Scientist: The surface this nanobody covers on Immunity protein 74, from Microbulbifer, combines strands and loops, with hydrophobic side chains flanked by glutamates and an arginine.

The target sequence is: MIKEIARGHIVLQTEHGTVTILGEALLPGYGSPDFIAYENSINEWDEPKGELIGCDLKKKILRQLLSDAKERNIKIEIE

The starting nanobody is: QVQLVESGGGLVQPGGSLRLSCAASGFTLSNHGMSWVRQAPGEGFEWVSSILRSGRVYDGDSAKGRFTTSRDDAKNTLYLQMSNLQPEDTGVYYCATLIIGSNGKPEKSWGQGTQVTVSS

Backbone model:
């Protein structure tokens, strides 16, 4: 689940751990994306701290981010 | 103090072109995502485009194929090059961003807007 959305990051809790995804918030409410998430920022877990995130888990993280965002009516684009 | 000042609006015939400018002061423009939004008379705001800190541009439906968003980091200025303007593009154009307010939380910062009128 999305635990935090800040101007420069999102904190996402998954069944495999918690990760901070870097990005950029845009002006909400006018039709733009609400947040642009940087795929290449998904490298290490926050919890368990310091463990590397492999390509398969990275894909799962991105799918969960988009799914959780859709439930909250948050428009996220991935770069 | 953070300030955004739009300019370059005016009266233009259909099919014409304008370049809007947004001069920023009180912050470094390239450290923020910047957006253009517009408001037609009697309507709500419509997102036109955004430029990310990286320089990547996201266009709304109204901008695709006709408008180009750019910035000049040395001049701390955001631009919107508009071409093939039509009467439905008439409105007040604003640049806007999120800044960190005095309470440490993001706040929207807006310019005063510049009027674009497309009339035959």
């Amino acid at each position: 689940m999305i635990k935090e959305i800040a101007r420069g990051h999102i904190v996402l809790q998954t069944e495999h751990g918690t990760v901070t995804i870097l990005g950029e918030a845009l002006l909400p409410g006018y039709g733009s994306p609400d947040f642009i998430a940087y795929e290449n920022s998904i490298n290490e877990w926050d919890e368990p701290k310091g463990e590397l995130i492999g390509c398969d888990l990275k894909k799962k993280i991105l799918r969960q981010l988009l799914s959780d965002a859709k439930e909250r009516n948050i428009k996220i684009e991935i770069e | 103090q953070v300030q955004l000042v739009e300019s370059g609006g005016g009266l233009v015939q259909p099919g014409g072109s304008l370049r809007l400018s947004c001069a920023a002061s009180g912050f470094t423009l390239s450290n923020h995502g910047m957006s253009w939004v517009r408001q037609a008379p009697g309507e709500g705001f419509e997102w036109v485009s955004s430029i990310l800190r990286s320089g990547r541009v996201y266009d709304g439906d109204s901008a695709k194929g006709r408008f180009t968003t750019s910035r000049d980091d040395a001049k701390n200025t955001l631009y919107l090059q508009m071409s093939n303007l039509q009467p439905e593009d008439t409105g007040v154009y604003y640049c806007a961003t999120l800044i960190i307010g005095s309470n440490g939380k993001p706040e929207k910062s807006w310019g005063q807007g510049t009027q674009v009128t497309v009339s035959s």

How do they meet?

Colleague: All structures and binding effects here come from prediction rather than measurement. Numbering runs sequentially along each chain, not by an antibody scheme. The binder's CDR1 and CDR3 reach target R7 and L27, CDR2 covers target E24, L26, I36, E77 and E79, and framework residues surround target Y30. Each mutant is compared with the parent sequence, meaning the best design so far.

Scientist: Binder I99, in CDR3, has no steady contact with the target. What does I99→P do?

Colleague: It ranks lower and is set aside. No reliable bound arrangement emerges, so contacts cannot explain why, though proline may distort the backbone beside binder L98, which does touch the target.

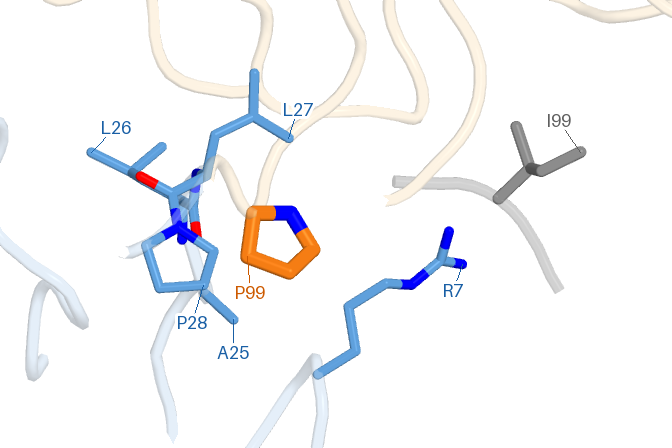
I99→P is overlaid on the parent's pose near target R7 and A25 to P28, with the old side chain gray, the new one orange and target residues blue. Here and below, any dashes link polar atoms that lie close in one sampled model; the discussion ignores those that don't recur across predictions.

Scientist: Binder T97, also in CDR3, only grazes target L27. What about T97→L?

Colleague: Predicted binding is essentially unchanged, so threonine stays. The mutant's placement is uncertain, and nothing shows that the larger hydrophobic side chain finds useful packing.

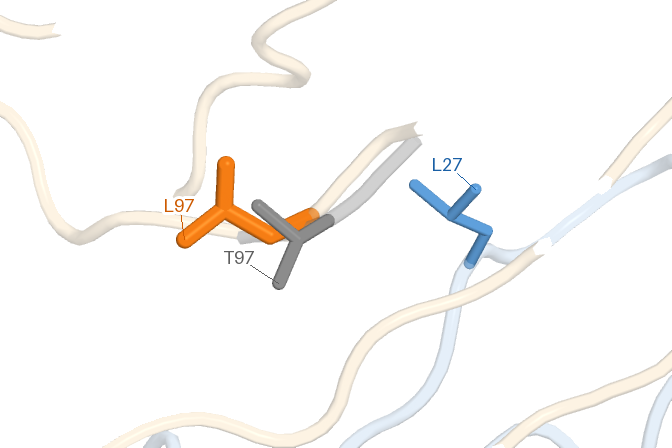
T97→L is shown beside target L27.

Scientist: In CDR1, binder S35 rests against target L27. In CDR2, R53 forms a salt bridge with target E24 and hydrogen bonds with G23 and E24. How does S35→I/R53→D fare?

Colleague: The pair comes out behind in the prediction and is dropped. Its geometry is unresolved. Aspartate could repel target E24, but the two substitutions' effects cannot be separated.

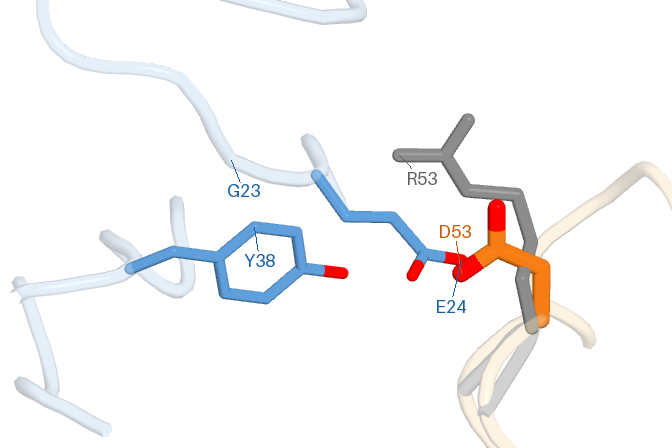
R53→D is overlaid on the parent's pose near target G23, E24 and Y38.

Scientist: Binder R56, in CDR2, lies against target E79 and forms a salt bridge with it. What happens with R56→Y?

Colleague: That is expected to reduce affinity, so arginine remains. The tyrosine cannot be placed with confidence, but losing a positive charge beside an acidic patch is a plausible cost.

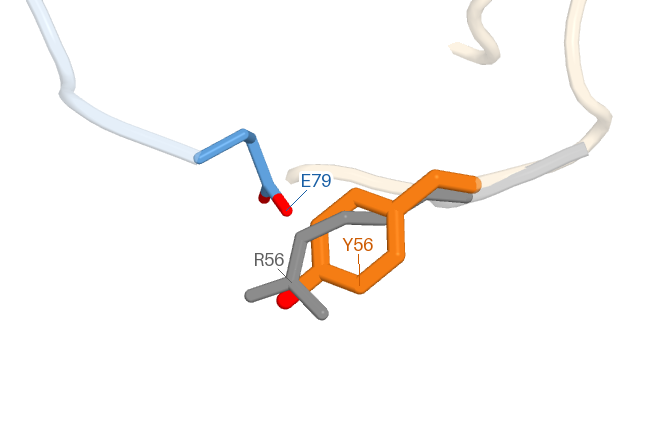
R56→Y appears next to target E79.

Scientist: Suppose binder S35, against target L27, changes alone, as S35→Q?

Colleague: The mutant ranks lower, and serine is retained. There is no dependable model of its contacts. Perhaps space is tight here, which would also fit the earlier pair containing isoleucine.

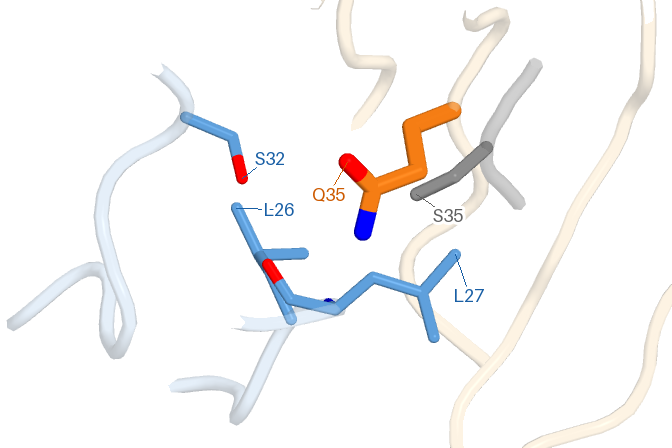
S35→Q is drawn with target L26, L27 and S32.

Scientist: Binder A96, at the base of CDR3, just brushes target L27. What does A96→L give?

Colleague: It ranks about level with the parent sequence and is not adopted. How it sits on the target is unclear. As at binder position 97, adding leucine brings no evident benefit.

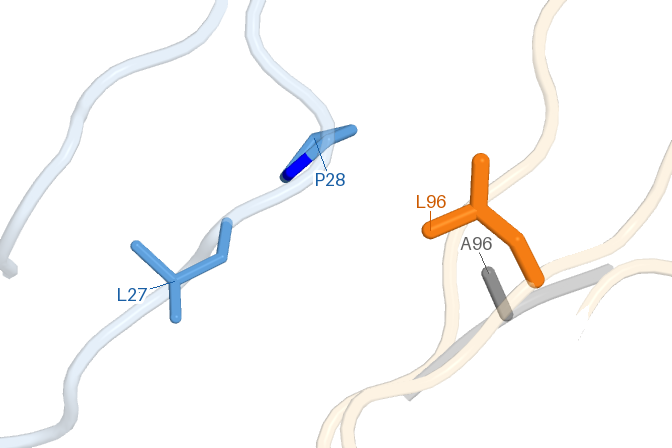
A96→L is shown near target L27 and P28.

Scientist: Binder G33, in CDR1, hydrogen bonds to target E24 through its backbone. And G33→A?

Colleague: Predicted binding is improved, and A33 enters the parent sequence. Alanine packs against target E24 in place of that hydrogen bond, while binder L52 loses contact with target L26. The methyl group may fill a small gap, or steady a loop that glycine leaves flexible.

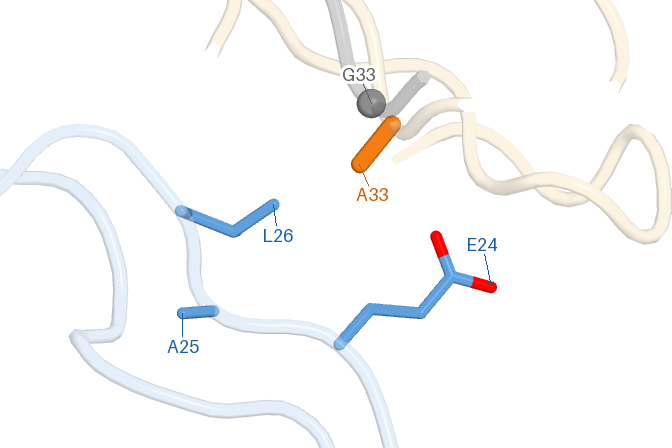
G33→A appears with target E24, A25 and L26.

Scientist: Binder A33 now touches target E24, and S35 still touches target L27. What comes of A33→W/S35→I?

Colleague: It ranks far lower and is discarded. No trustworthy pose is available. Enlarging two nearby CDR1 residues may crowd the target loop, though neither substitution can be blamed alone.

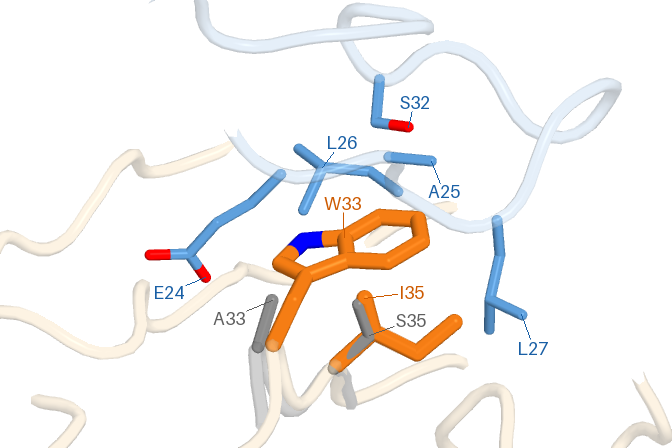
A33→W/S35→I is overlaid on the parent's pose beside target E24 to L27 and S32.

Scientist: In CDR3, binder L98 nestles against target R7, A25 and L27. How about L98→P?

Colleague: Predicted binding is reduced, so leucine stays. The new contacts are uncertain, but proline has less reach and restricts the backbone, and either could spoil the fit.

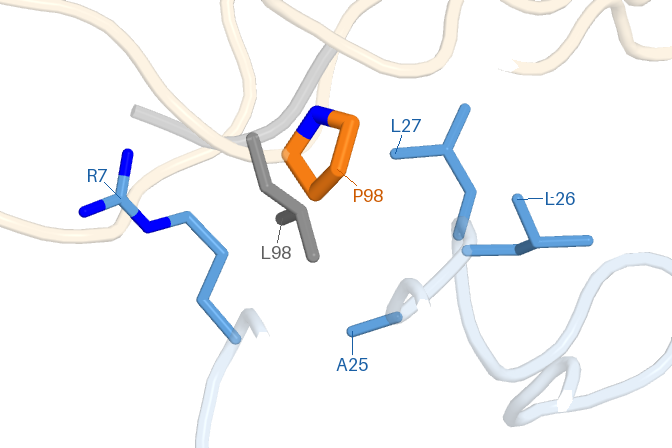
L98→P is drawn among target R7, A25, L26 and L27.

Scientist: Back at binder A33, against target E24, what does A33→M do?

Colleague: The ranking hardly moves, and alanine is kept. Methionine lies against target L26 and L27 instead, and binder P106 gains contact with target R7. A longer side chain thus seems tolerable here, perhaps because methionine can bend toward the leucines.

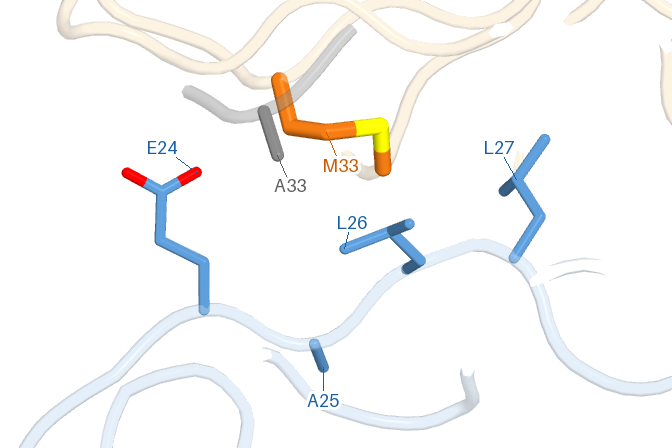
A33→M is shown with target E24, A25, L26 and L27.

Scientist: Binder T97 skims target L27, while L98 contacts target R7, A25 and L27. What is the result of T97→R/L98→E?

Colleague: This mutant comes out behind in the prediction, and neither substitution is kept. Its binding geometry is undetermined. Putting charge on a largely hydrophobic patch may be costly even with target R7 nearby, but either change could be responsible.

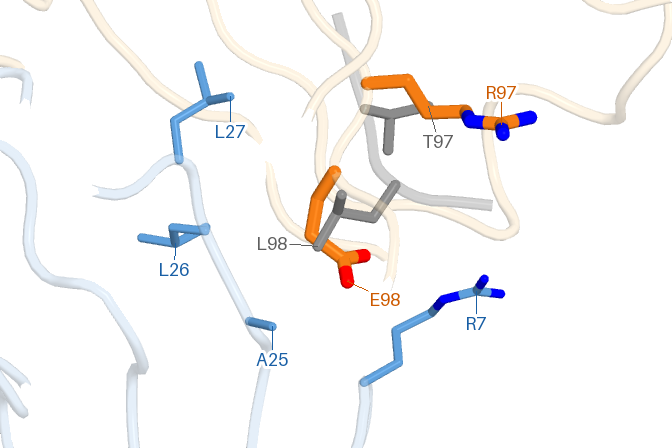
T97→R/L98→E appears beside target R7, A25, L26 and L27.

Scientist: Binder I100, in CDR3, makes only glancing contact with target R7. What about I100→D?

Colleague: It is expected to enhance affinity, and D100 joins A33 in the parent sequence. Aspartate forms a salt bridge with target R7, so charge pairing is the likely reason. Binder P106 and the N31 backbone also engage that arginine, and binder Y58 gains a hydrogen bond to target E79.

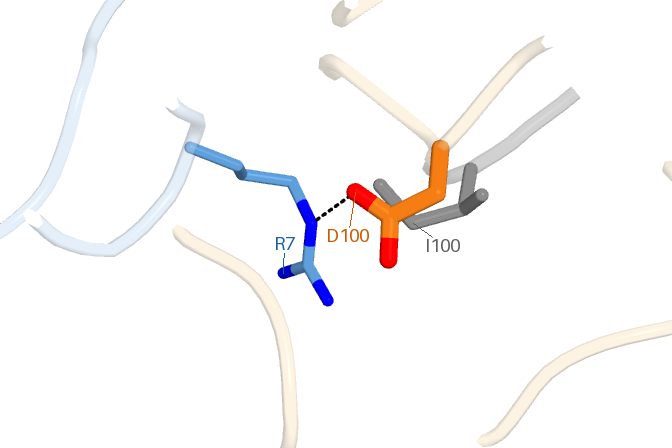
I100→D is shown next to target R7.

Scientist: Binder V57, in CDR2, has no lasting target contact. How does V57→T compare?

Colleague: Predicted binding is about the same, so valine remains. Threonine makes no steady contact either. Elsewhere, binder L98 trades target L27 for L26, and binder R53 loses its salt bridge to target E24, with no clear net effect.

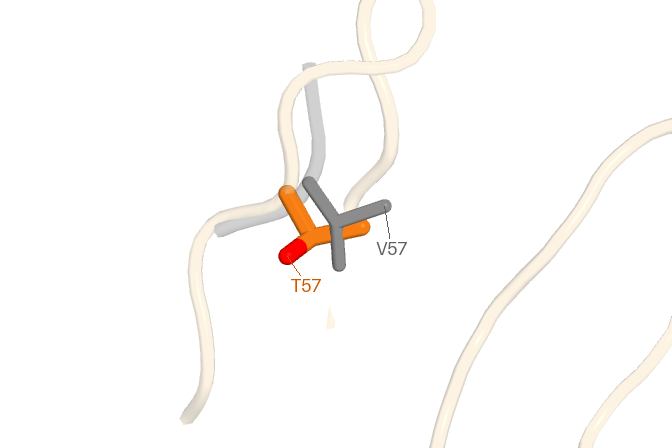
V57→T is shown with no target residue close enough to draw.

Scientist: What if binder L98, lying against target R7, A25 and L27, undergoes L98→G?

Colleague: Predicted binding is greatly reduced, and the parent sequence stands. The complex cannot be modelled reliably. Removing the side chain probably leaves a hydrophobic gap and loosens CDR3.

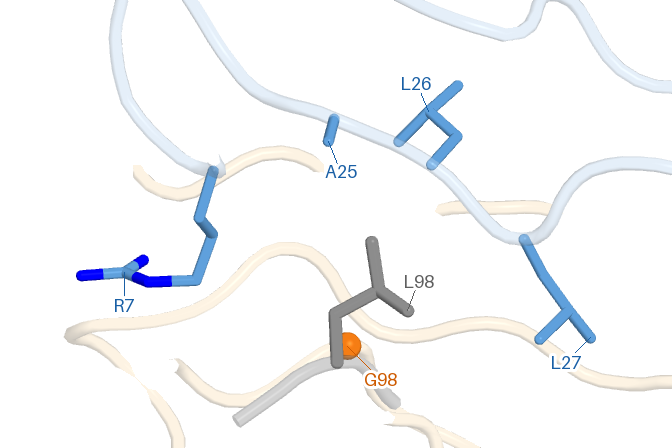
L98→G is drawn with target R7, A25, L26 and L27.

Scientist: Binder L52, in CDR2, sits against target E24 and I36. What does L52→E do?

Colleague: It falls far behind in the prediction and is rejected. With no credible pose, the reason is an inference: glutamate would bring negative charge close to target E24 and make a poor partner for hydrophobic I36.

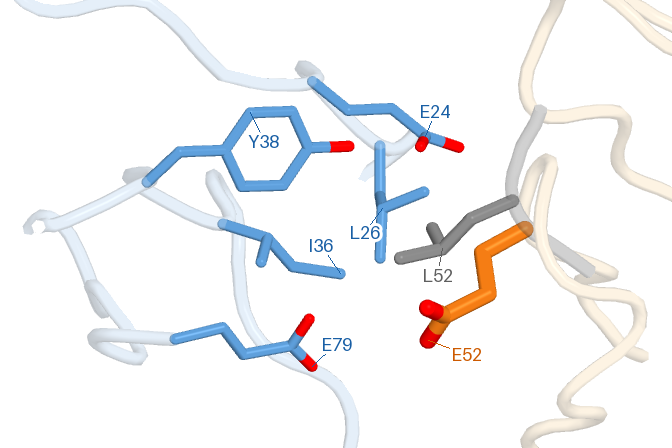
L52→E appears among target E24, L26, I36, Y38 and E79.

Scientist: In CDR3, binder L98 touches target R7, A25 and L27, and K108 touches target L27 and P28. How does L98→I/K108→Q fare?

Colleague: It ranks higher, and both substitutions carry forward. I98 keeps leucine's partners and adds target L26, while Q108 retains only L27. Binder D100 now also packs against target R7, although binder P106 loses that arginine and W47 loses target P33. Isoleucine's branching may suit this patch, but neither substitution is tested alone.

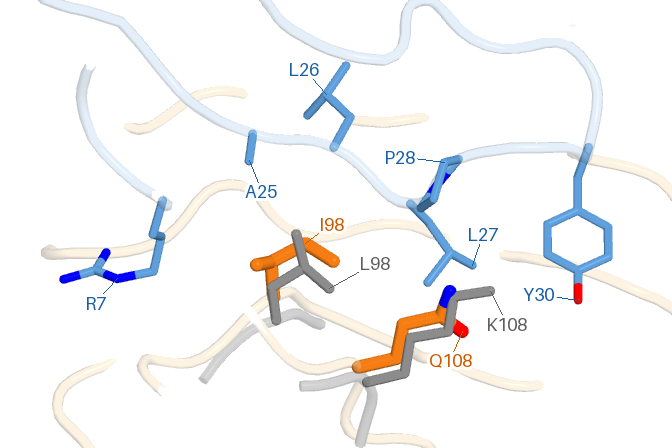
L98→I/K108→Q is shown with target R7, A25 to P28 and Y30.

Scientist: Binder L52 still meets target E24 and I36. What about L52→T?

Colleague: This one comes out ahead in the prediction, so T52 is adopted. Threonine keeps only the contact with target I36. Binder R56 switches its salt bridge from target E79 to E77, binder A33 reaches target L26, and binder Y58 reaches target S32. Binder F45 and S50 lose target Y30 and L26, respectively. A smaller, uncharged polar residue may suit this border between acidic and hydrophobic surface, though so many shifts obscure the cause.

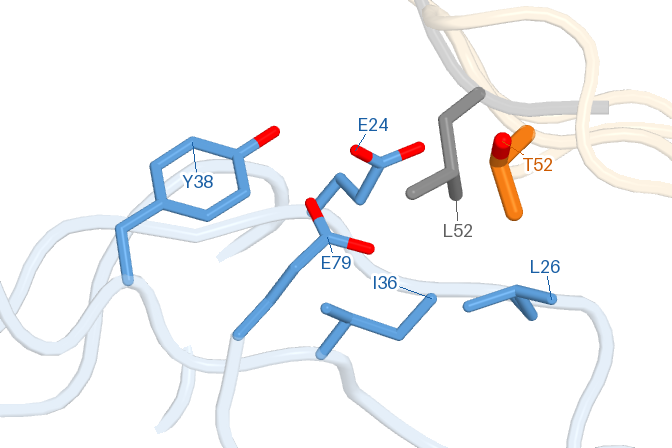
L52→T is drawn among target E24, L26, I36, Y38 and E79.

Scientist: Binder P106, in CDR3, rests on target A6. What happens with P106→L?

Colleague: It ranks about the same, and proline stays. Leucine spreads across target I5, A6 and R7, while binder D100 exchanges its salt bridge with R7 for a hydrogen bond to that residue's backbone. The gain and loss may cancel.

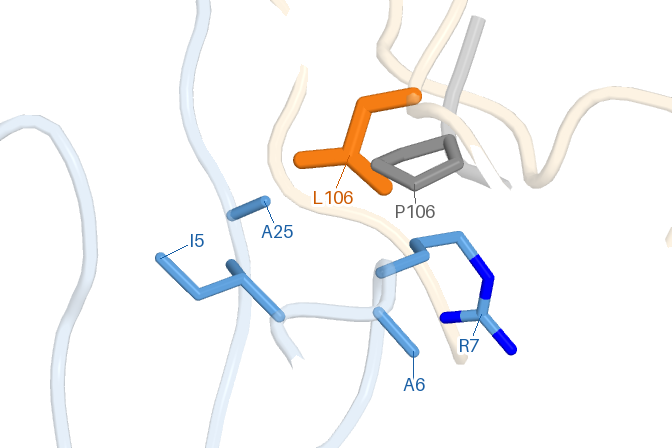
P106→L appears beside target I5, A6, R7 and A25.

Scientist: Which design is best overall?

Colleague: The one carrying G33→A/L52→T/L98→I/I100→D/K108→Q. It ranks far higher than the starting nanobody, and its interface is predicted with confidence.

Its sequence is: QVQLVESGGGLVQPGGSLRLSCAASGFTLSNHAMSWVRQAPGEGFEWVSSITRSGRVYDGDSAKGRFTTSRDDAKNTLYLQMSNLQPEDTGVYYCATIIDGSNGKPEQSWGQGTQVTVSS

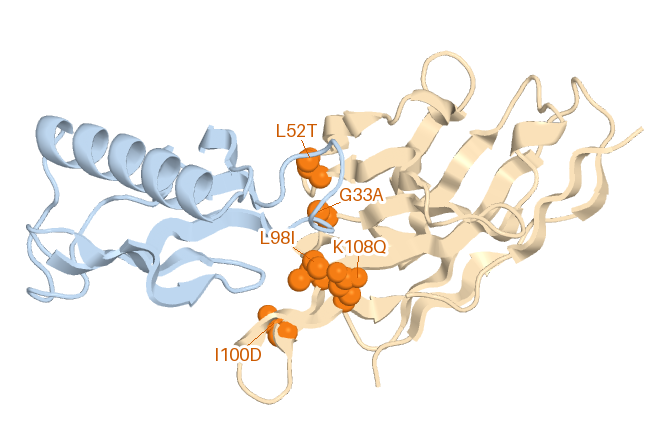
The whole final complex is shown with the target pale blue, the binder pale orange and the side chains that differ from the start as orange spheres.

Scientist: So what does this target want from a binder?

Colleague: The predictions favor hydrophobic cover over target A25, L26 and L27, centered on a branched aliphatic side chain at binder position 98. Binder A33 adds contact with L26, and binder S35, A96, Q108 and W110 surround L27. Alongside, the binder's aromatic W47 and Y58 cover the target loop bearing Y30, S32 and P33.

Around that center, they favor complementary charges: aspartate at binder position 100 for target R7, and arginines at 53 and 56 near target E24 and E77. At binder position 52, against target I36, small neutral threonine is preferred to leucine.

They argue most strongly against glycine at binder position 98, glutamate at 52, and bulky residues at 33 and 35 together. They also disfavor proline at 98 or 99, glutamine at 35, tyrosine at 56, and the pairs S35→I/R53→D and T97→R/L98→E. Extra hydrophobic bulk at 96, 97 or 106, or methionine in place of alanine at 33, brings no predicted gain.